Q: The target is an S-protein homolog from Cucurbitaceae: MESVNPLCFILLLGLGSNMLMKPCFAQPTESKVQLPFSRWQVTIYNHMIDSTLMVHCKSKDNDLGRHEIKQGDNYFLKFKENIWQTTQFWCHFSSKYGQVTGDVFWPEEGSRLSDECNDHNCVWSAQDGGIFLLRGSINSYQLAYPWKK

The starting design is a 92-residue minibinder: DDEENMSLADLIEEMFLKFLQDLGVDISDVNFVTAQNDNEFALSLKVKGKGGKAVKKLVKAAEKIVKKTKGNKAKSVKKIRKEFKKQKKASQ

The two are predicted to dock like this:
């Protein structure tokens, strides 16, 4: 298992016994209070120069199917976090640069994704190098999942 | 409350939750997820037991309607509400 400094990856077991890599980020000293039943959105942009993005997202209870995202367009999921705060989504991404599977929403334990999501909108970007997370805490994209050929 | 300020996805979720609530399904355990891009709209809803078959039909109908209307909120909501009325009548 390889970790990328300052971006690390941790293995999380999903409720479907799915072992996926997800990025780790330095956590701020102050934590935001997360309320159950909060509405969330995960947005995935296709910012690649010249490729269509195929995306297939799932959770334990939901399979959202395959979708093709044109260059310059986006795809988003809307959902309510469950009362146990165990909601997890993972997506398979495919492009002319390769493919990769990774989490795009996960529980607050360990990695604090919510600190990177403005207004409960977690923004991801497919770029020529891979899948990037928009880190709201620093207003910058960081590579999370490089393409694999 | 205010349909003008609600997204198409939120309105569709409200219709499904109301339909399930009218059937006596406990909606606190229902995971409703929408996914959307330009002209594509996908719904995922897992319902155990009562109403599951009707929900599958309504999901397919809603997805088809949103695709046909190219995501137009007013046209989609109108047509989808008709499908819910049809399914409610068929279940009585």
């Amino acid at each position: 298992m390889e970790s990328v400094n300052p971006l690390c990856f941790i293995l999380l077991l999903g409720l479907g016994s799915n072992m996926l890599m997800k990025p780790c980020f330095a956590q701020p000293t102050e934590s935001k209070v997360q309320l159950p039943f909060s509405r969330w959105q995960v947005t995935i942009y296709n910012h690649m120069i010249d490729s269509t993005l195929m995306v297939h997202c799932k959770s334990k209870d939901n399979d959202l199917g395959r979708h093709e995202i044109k260059q310059g367009d986006n795809y988003f999921l809307k959902f309510k976090e469950n009362i146990w705060q165990t909601t997890q989504f993972w997506c398979h991404f495919s492009s002319k640069y390769g493919q990769v599977t990774g989490d795009v929403f996960w529980p607050e334990e360990g990695s604090r994704l919510s600190d990177e999501c403005n207004d409960h909108n977690c923004v991801w970007s497919a770029q020529d190098g891979g899948i990037f997370l928009l880190r709201g805490s620093i207003n910058s994209y960081q590579l999370a999942y490089p393409w694999k050929k | 409350d205010d349909e003008e300020n609600m997204s198409l996805a939120d309105l569709i979720e409200e219709m499904f939750l109301k339909f399930l609530q009218d059937l006596g399904v406990d909606i606190s355990d229902v995971n409703f997820v929408t996914a959307q891009n330009d002209n594509e709209f996908a719904l995922s809803l897992k319902v155990k037991g009562k109403g599951g078959k009707a929900v599958k039909k309504l999901v397919k109908a809603a997805e088809k309607i949103v695709k046909k209307t190219k995501g137009n909120k007013a046209k989609s909501v109108k047509k989808i509400r008709k499908e819910f009325k049809k399914q409610k009548k068929a279940s009585q």

A: All structures and effects of edits here are computed predictions, not measurements.

Q: With the starting design as the reference, what do E13D in the binder's first helix and K46A in its second strand do?

A: Predicted binding is much weaker. In the reference, E13 forms salt bridges with target R39 and K80, and K46 with target D61. The mutant cannot be placed reliably. Aspartate may fall short of its partners, and alanine has no charge to offer, but the two effects can't be separated.

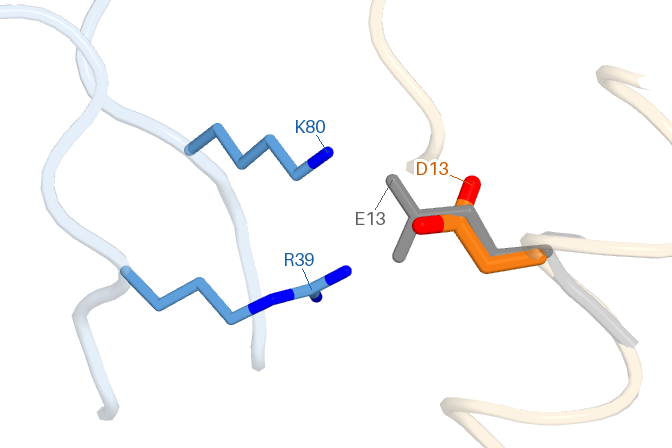
E13D beside target R39 and K80, with old side chains gray, new ones orange and target residues blue. Throughout, dashed lines are the polar contacts of just the one model drawn; the description keeps to bonds found in a majority of the models.

Q: What about E14L and L17Y in the first helix, with T34V in the first strand?

A: The modelled interaction gets much stronger, and this mutant becomes the reference. Neither helix position had a lasting contact. Now L14 and Y17 both rest against target L35, and Y17 also reaches target K80. Position 34 keeps its backbone hydrogen bond to target K78. Covering the hydrophobic L35 plausibly helps, though no edit is tested alone.

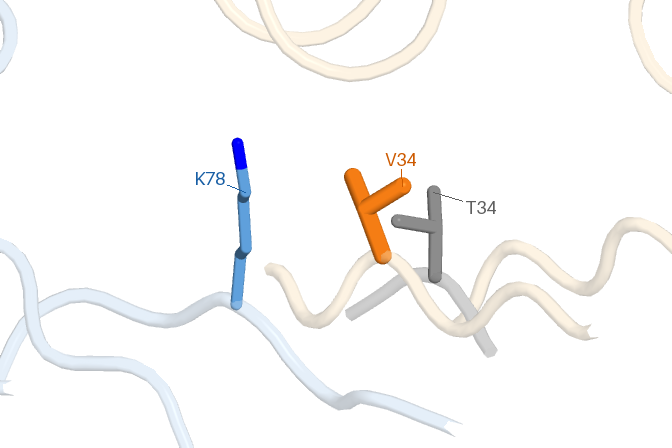
T34V beside target K78.

Q: And S28D, in a binder loop?

A: It is predicted to boost binding and is carried forward. S28 had no regular partner, while D28 brushes target K80 and binder I27 now lies against that lysine. A negative charge near K80 may help draw the loop in.

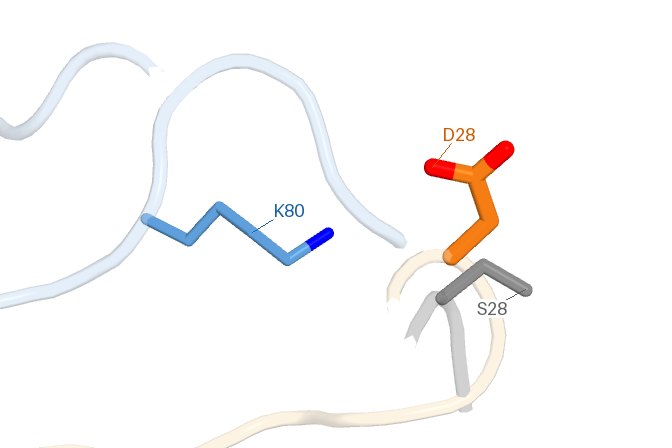
S28D beside target K80.

Q: How does a mutant with S7A, L14M and the first-strand edit N37R fare?

A: Its predicted binding is far weaker. L14 touched target V33 and L35, whereas methionine keeps only V33. R37 stays against target I69 but loses Y75, and its hydrogen bond moves from the target's backbone at N74 to E68. Loop position 7 grazes target K78 either way. The lost packing is a possible cause.

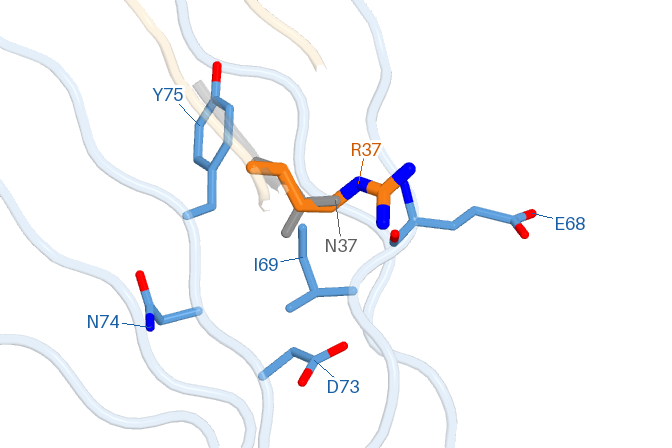
N37R among target E68, I69, D73, N74 and Y75.

Q: What does K48P do, in the loop after the second strand?

A: It is expected to diminish binding. Neither residue holds a target contact, yet binder A9 loses target F76, and binder I27 loses target F37 and K80. Proline restricts the backbone and may act indirectly, but the local contacts don't explain the result.

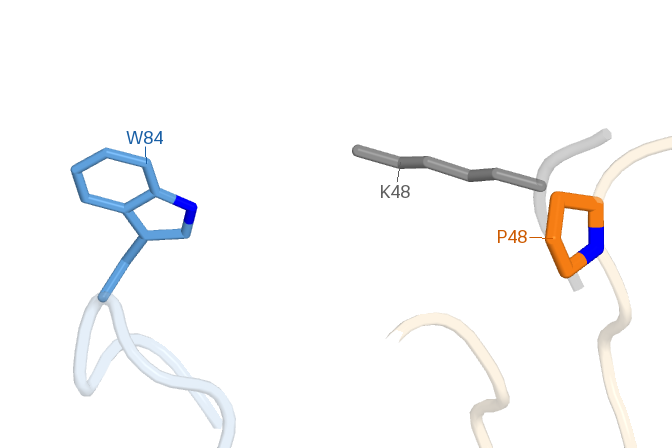
K48P with target W84.

Q: Suppose L14I comes with N31T and V33E in the first strand?

A: The modelled interaction gets much weaker, with no dependable placement. Binder V33 sat against target N62, L64 and F89, a largely hydrophobic site where burying glutamate would probably be costly. N31's hydrogen bond to target N62 and L14's packing are also at stake.

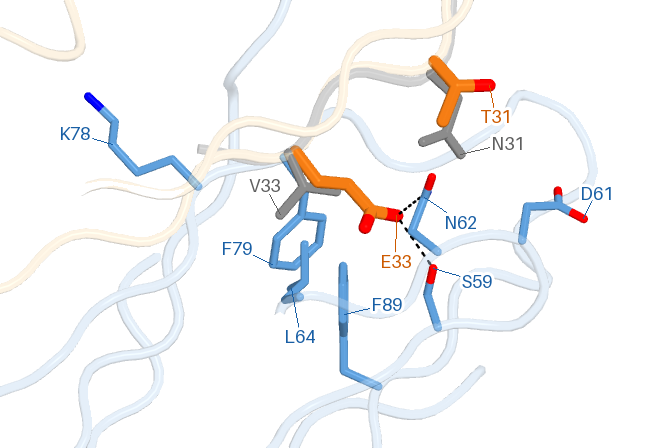
V33E and N31T near target N62, L64, F79 and F89.

Q: What happens with D1H at the N-terminus and Q36H and S44N in the strands?

A: Predicted binding is much weaker. Q36 lay against target F76 and paired with its backbone, S44 hydrogen-bonded to target N62, and D1 only skimmed target K32. The mutant's position is uncertain, so crowding by the larger N44 is only one possibility.

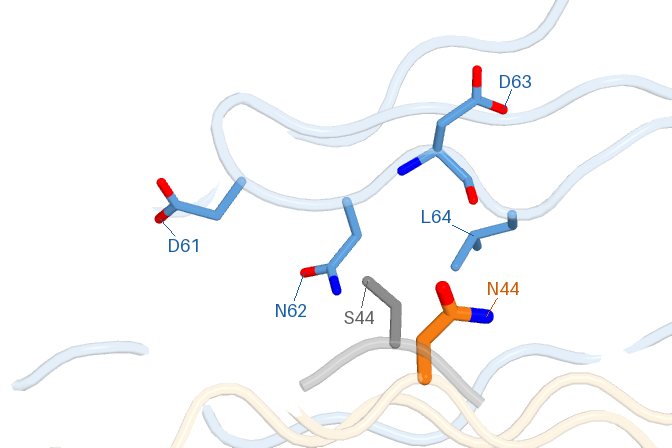
S44N beside target D61, N62, D63 and L64.

Q: And Y17R alone?

A: It is predicted to diminish binding sharply. In the current reference, Y17 lies on target L35 and F37. Arginine meets target V33 and P36 instead, the binder shifts, and its I27 loses target F37 and K80. This suggests that an aromatic ring suits the hydrophobic patch better than a flexible, charged chain.

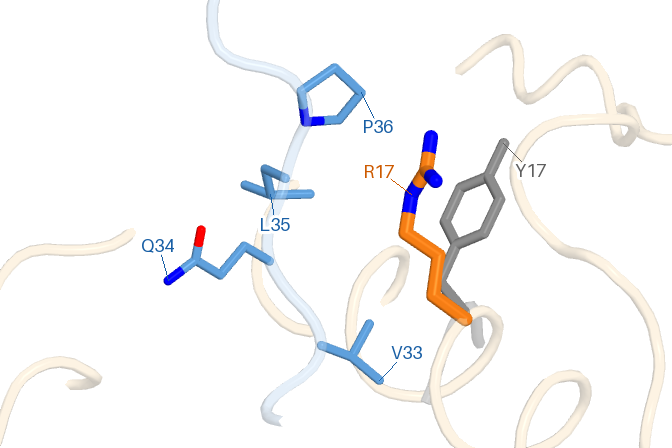
Y17R near target V33, Q34, L35 and P36, with the old binder overlaid on the new pose.

Q: What comes of E13Y, D28L and the second-strand edit A42G?

A: Computed binding is far weaker, and no clear arrangement emerges. Tyrosine cannot replace E13's salt bridge to target R39, and leucine removes the charge near target K80. A42 only grazed target L64 and H67, but glycine may loosen its strand. Any of these could contribute.

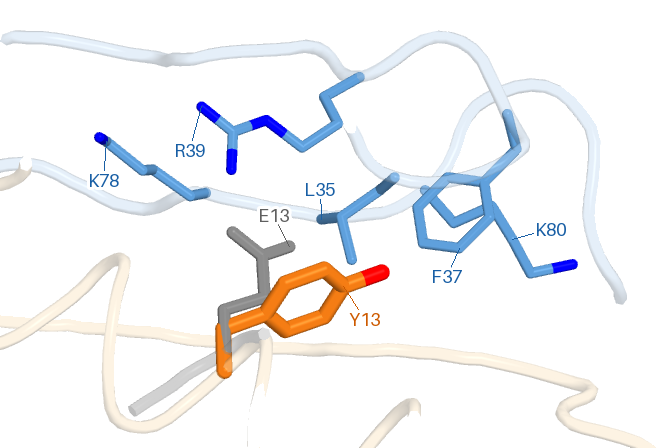
E13Y overlaid on the reference pose, near target L35, F37, R39, K78 and K80.

Q: How about E13Q with Y17I?

A: The modelled interaction again gets much weaker. Q13 trades the salt bridge with target R39 for packing and a hydrogen bond at target F37, while I17 touches target P36 and F37 but leaves L35. Binder D10 loses its bridge to R39 too. The new contacts apparently don't make up for those losses.

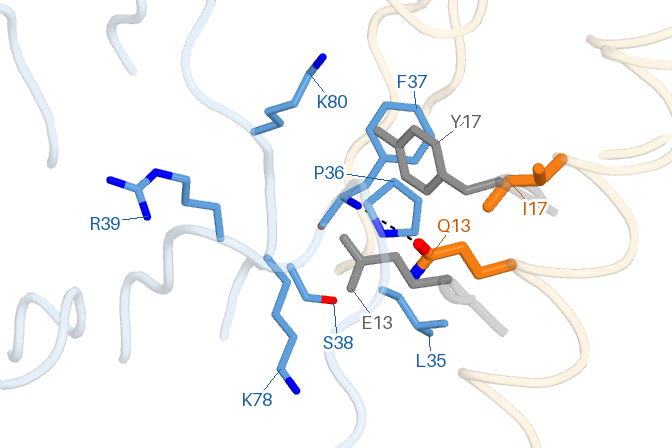
E13Q and Y17I near target L35, P36, F37 and R39.

Q: What about M6E in the opening loop and D10L in the first helix?

A: Together they are predicted to diminish binding greatly. Position 6 gains contacts with target S31 and V33, and L10 reaches target L35, but D10's salt bridges to target R39 and K78 are gone. An acid serving both basic residues is probably worth more than the added contacts.

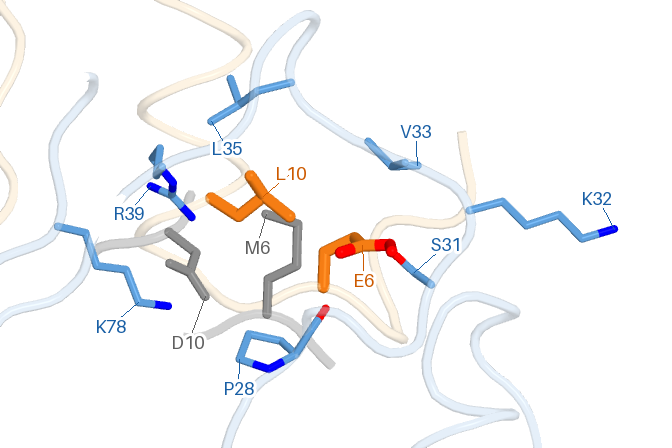
D10L and M6E near target S31, V33, L35, R39 and K78.

Q: And Y17I paired with S44Q?

A: Predicted binding is far weaker, with no trustworthy placement. The edits remove the ring that covered target L35 and F37 and the small hydroxyl side chain bonded to target N62. Both larger residues tried at 44 appear in poor mutants, which hints at limited room, though neither is tested alone.

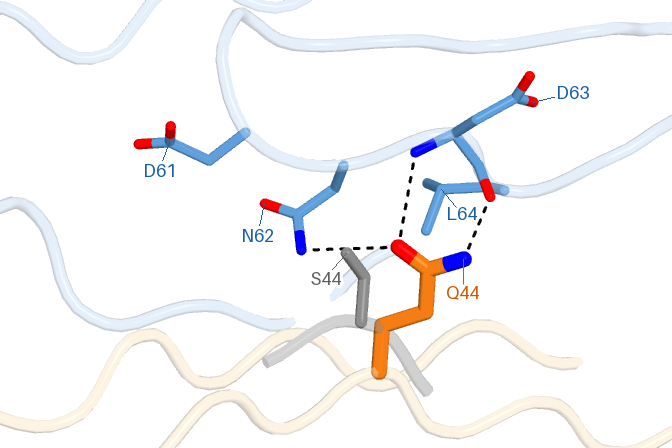
S44Q beside target D61, N62, D63 and L64.

Q: What does D1G do?

A: Predicted binding is essentially unchanged, and the reference stays. D1 only brushed target K32, and glycine has no lasting contact, so this terminal side chain seems to matter little.

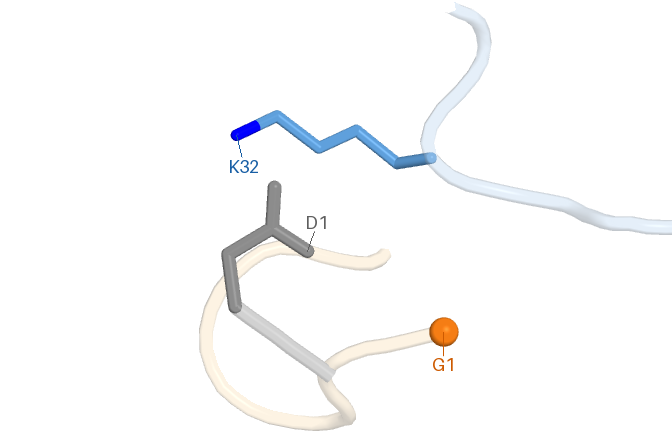
D1G near target K32, with the old binder overlaid on the new pose.

Q: How do I27V in the loop and V30W and Q36Y in the first strand turn out?

A: The modelled interaction gets far weaker, leaving the binder's position unresolved. I27 rested on target F37 and K80, V30 lightly touched K80, and Q36 lay along target F76. Valine's shorter reach or the bulk of two new aromatic residues might disturb that fit.

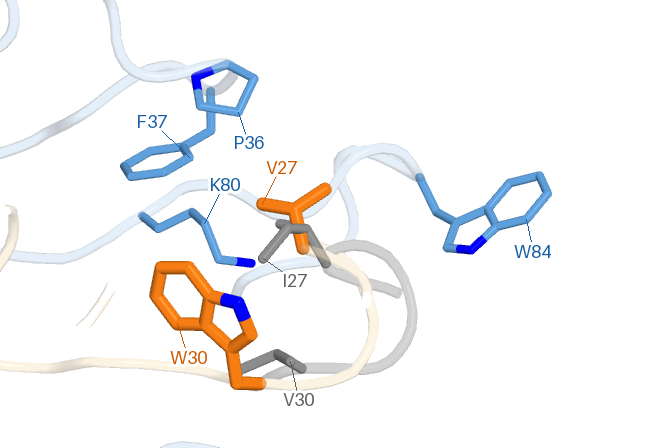
I27V and V30W near target P36, F37, K80 and W84.

Q: What about N31E, V33R and K48S?

A: They are expected to diminish binding severely, and the mutant has no reliable placement. N31 hydrogen-bonded to target N62, while K48 had no regular partner. Mutants with either charge at binder position 33 now fare badly, consistent with target L64 and F89 preferring a nonpolar neighbor, although both carry other edits.

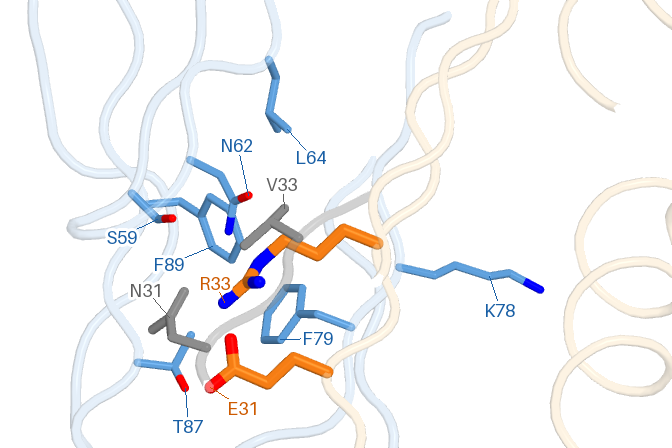
V33R and N31E near target N62, L64, F79 and F89.

Q: And A9F and L14I in the first helix, with D29N in the loop?

A: Predicted binding is much weaker. A9 fitted against target F76, but phenylalanine lies on target K78 instead. Where L14 packed against target V33 and L35, isoleucine only skims L35. N29 gains faint contacts with target K80 and W84. Shape, as well as hydrophobicity, seems to matter along this helix.

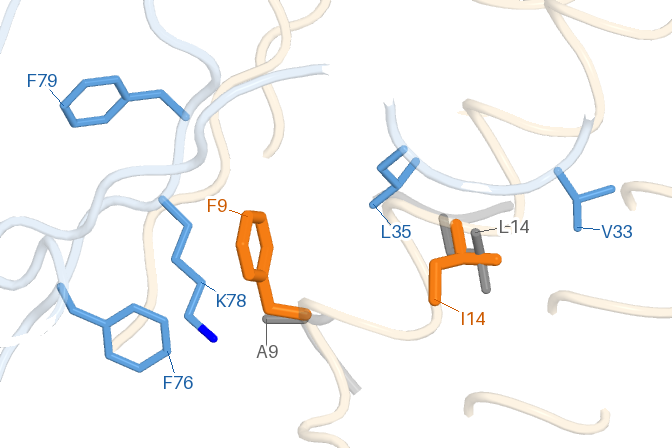
L14I and A9F near target V33, L35, F76 and K78.

Q: What follows from S7D in the opening loop and A42V in the second strand?

A: The modelled interaction gets stronger, making this mutant the reference. Two glancing contacts become firmer: D7 forms a salt bridge with target K78, and V42 packs against target L64. The binder also shifts, bringing its K18 onto target V33. Each edit suits its partner chemically, so either or both may be responsible.

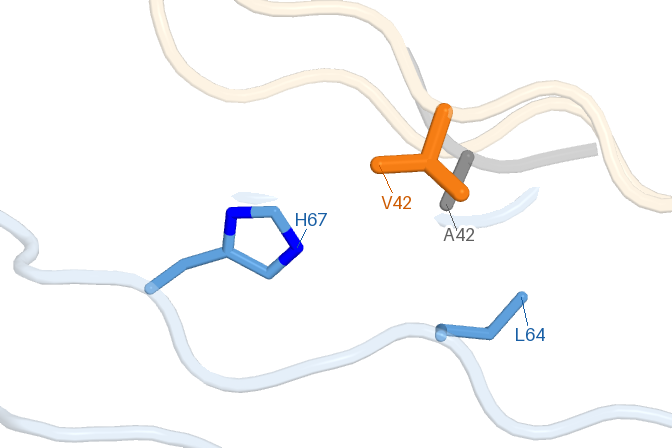
A42V beside target L64 and H67.

Q: How about D1N, D2Q and N31D?

A: Predicted binding is weaker. Positions 1 and 2 have no lasting contacts before or after. D31 keeps the hydrogen bond to target N62 but puts a negative charge near target D61, and binder K46 stops packing against D61. Repulsion is a plausible cause, though N31D isn't tested alone.

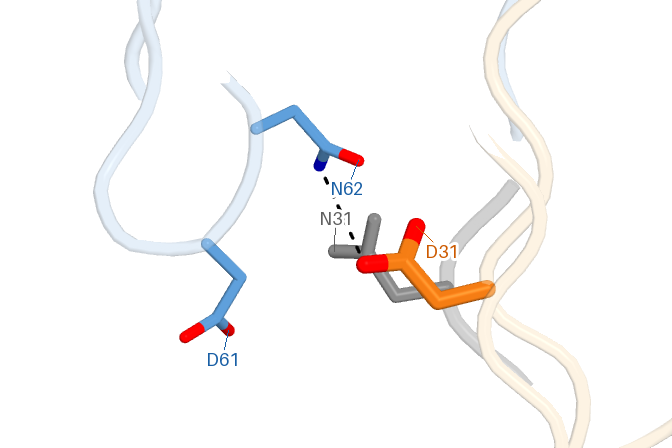
N31D beside target D61 and N62.

Q: Which design is best overall?

A: The one carrying E14L, L17Y, T34V, S28D, S7D and A42V. Its interface is modelled with confidence, and its predicted binding is much stronger than the starting design's. Its sequence is: DDEENMDLADLIELMFYKFLQDLGVDIDDVNFVVAQNDNEFVLSLKVKGKGGKAVKKLVKAAEKIVKKTKGNKAKSVKKIRKEFKKQKKASQ

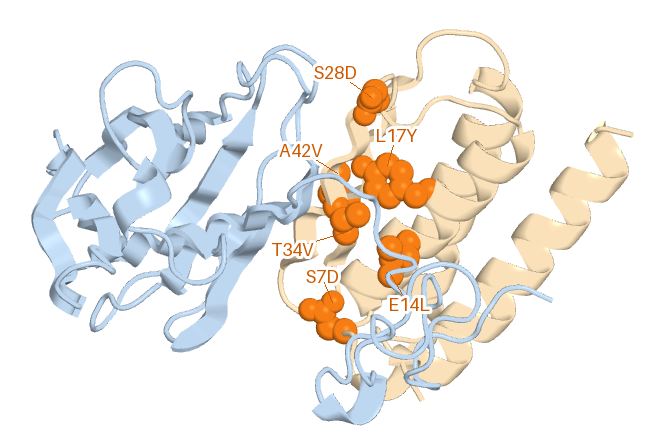
The final complex, with the target pale blue, the binder pale orange and side chains that differ from the start as orange spheres.

Q: So what does this target want from a binder?

A: The predictions favor a strand whose positions 34 and 36 pair with the target's backbone at K78 and F76. Compact hydrophobic side chains suit binder positions 33 and 42, against target L64, with 33 also reaching F89. Neutral polar groups suit binder 31 and 44, beside target N62, and 37, beside target I69 and Y75.

In and around the first helix, they favor acids at 7, 10 and 13, facing target K78 and R39, and a small residue at 9. Leucine at 14 and tyrosine at 17 are preferred near the target's loop from V33 to F37, although Y17 is not among the final pose's steady contacts. In the binder's following loop, I27 and D28 meet target K80 and I83.

The predictions argue against arginine at binder position 17 and proline at 48, each tested alone. Less directly, they discourage losing the acids at 10 and 13, putting a charge at 33, adding an acid near target D61, and adding bulk at 9, 30 or 44.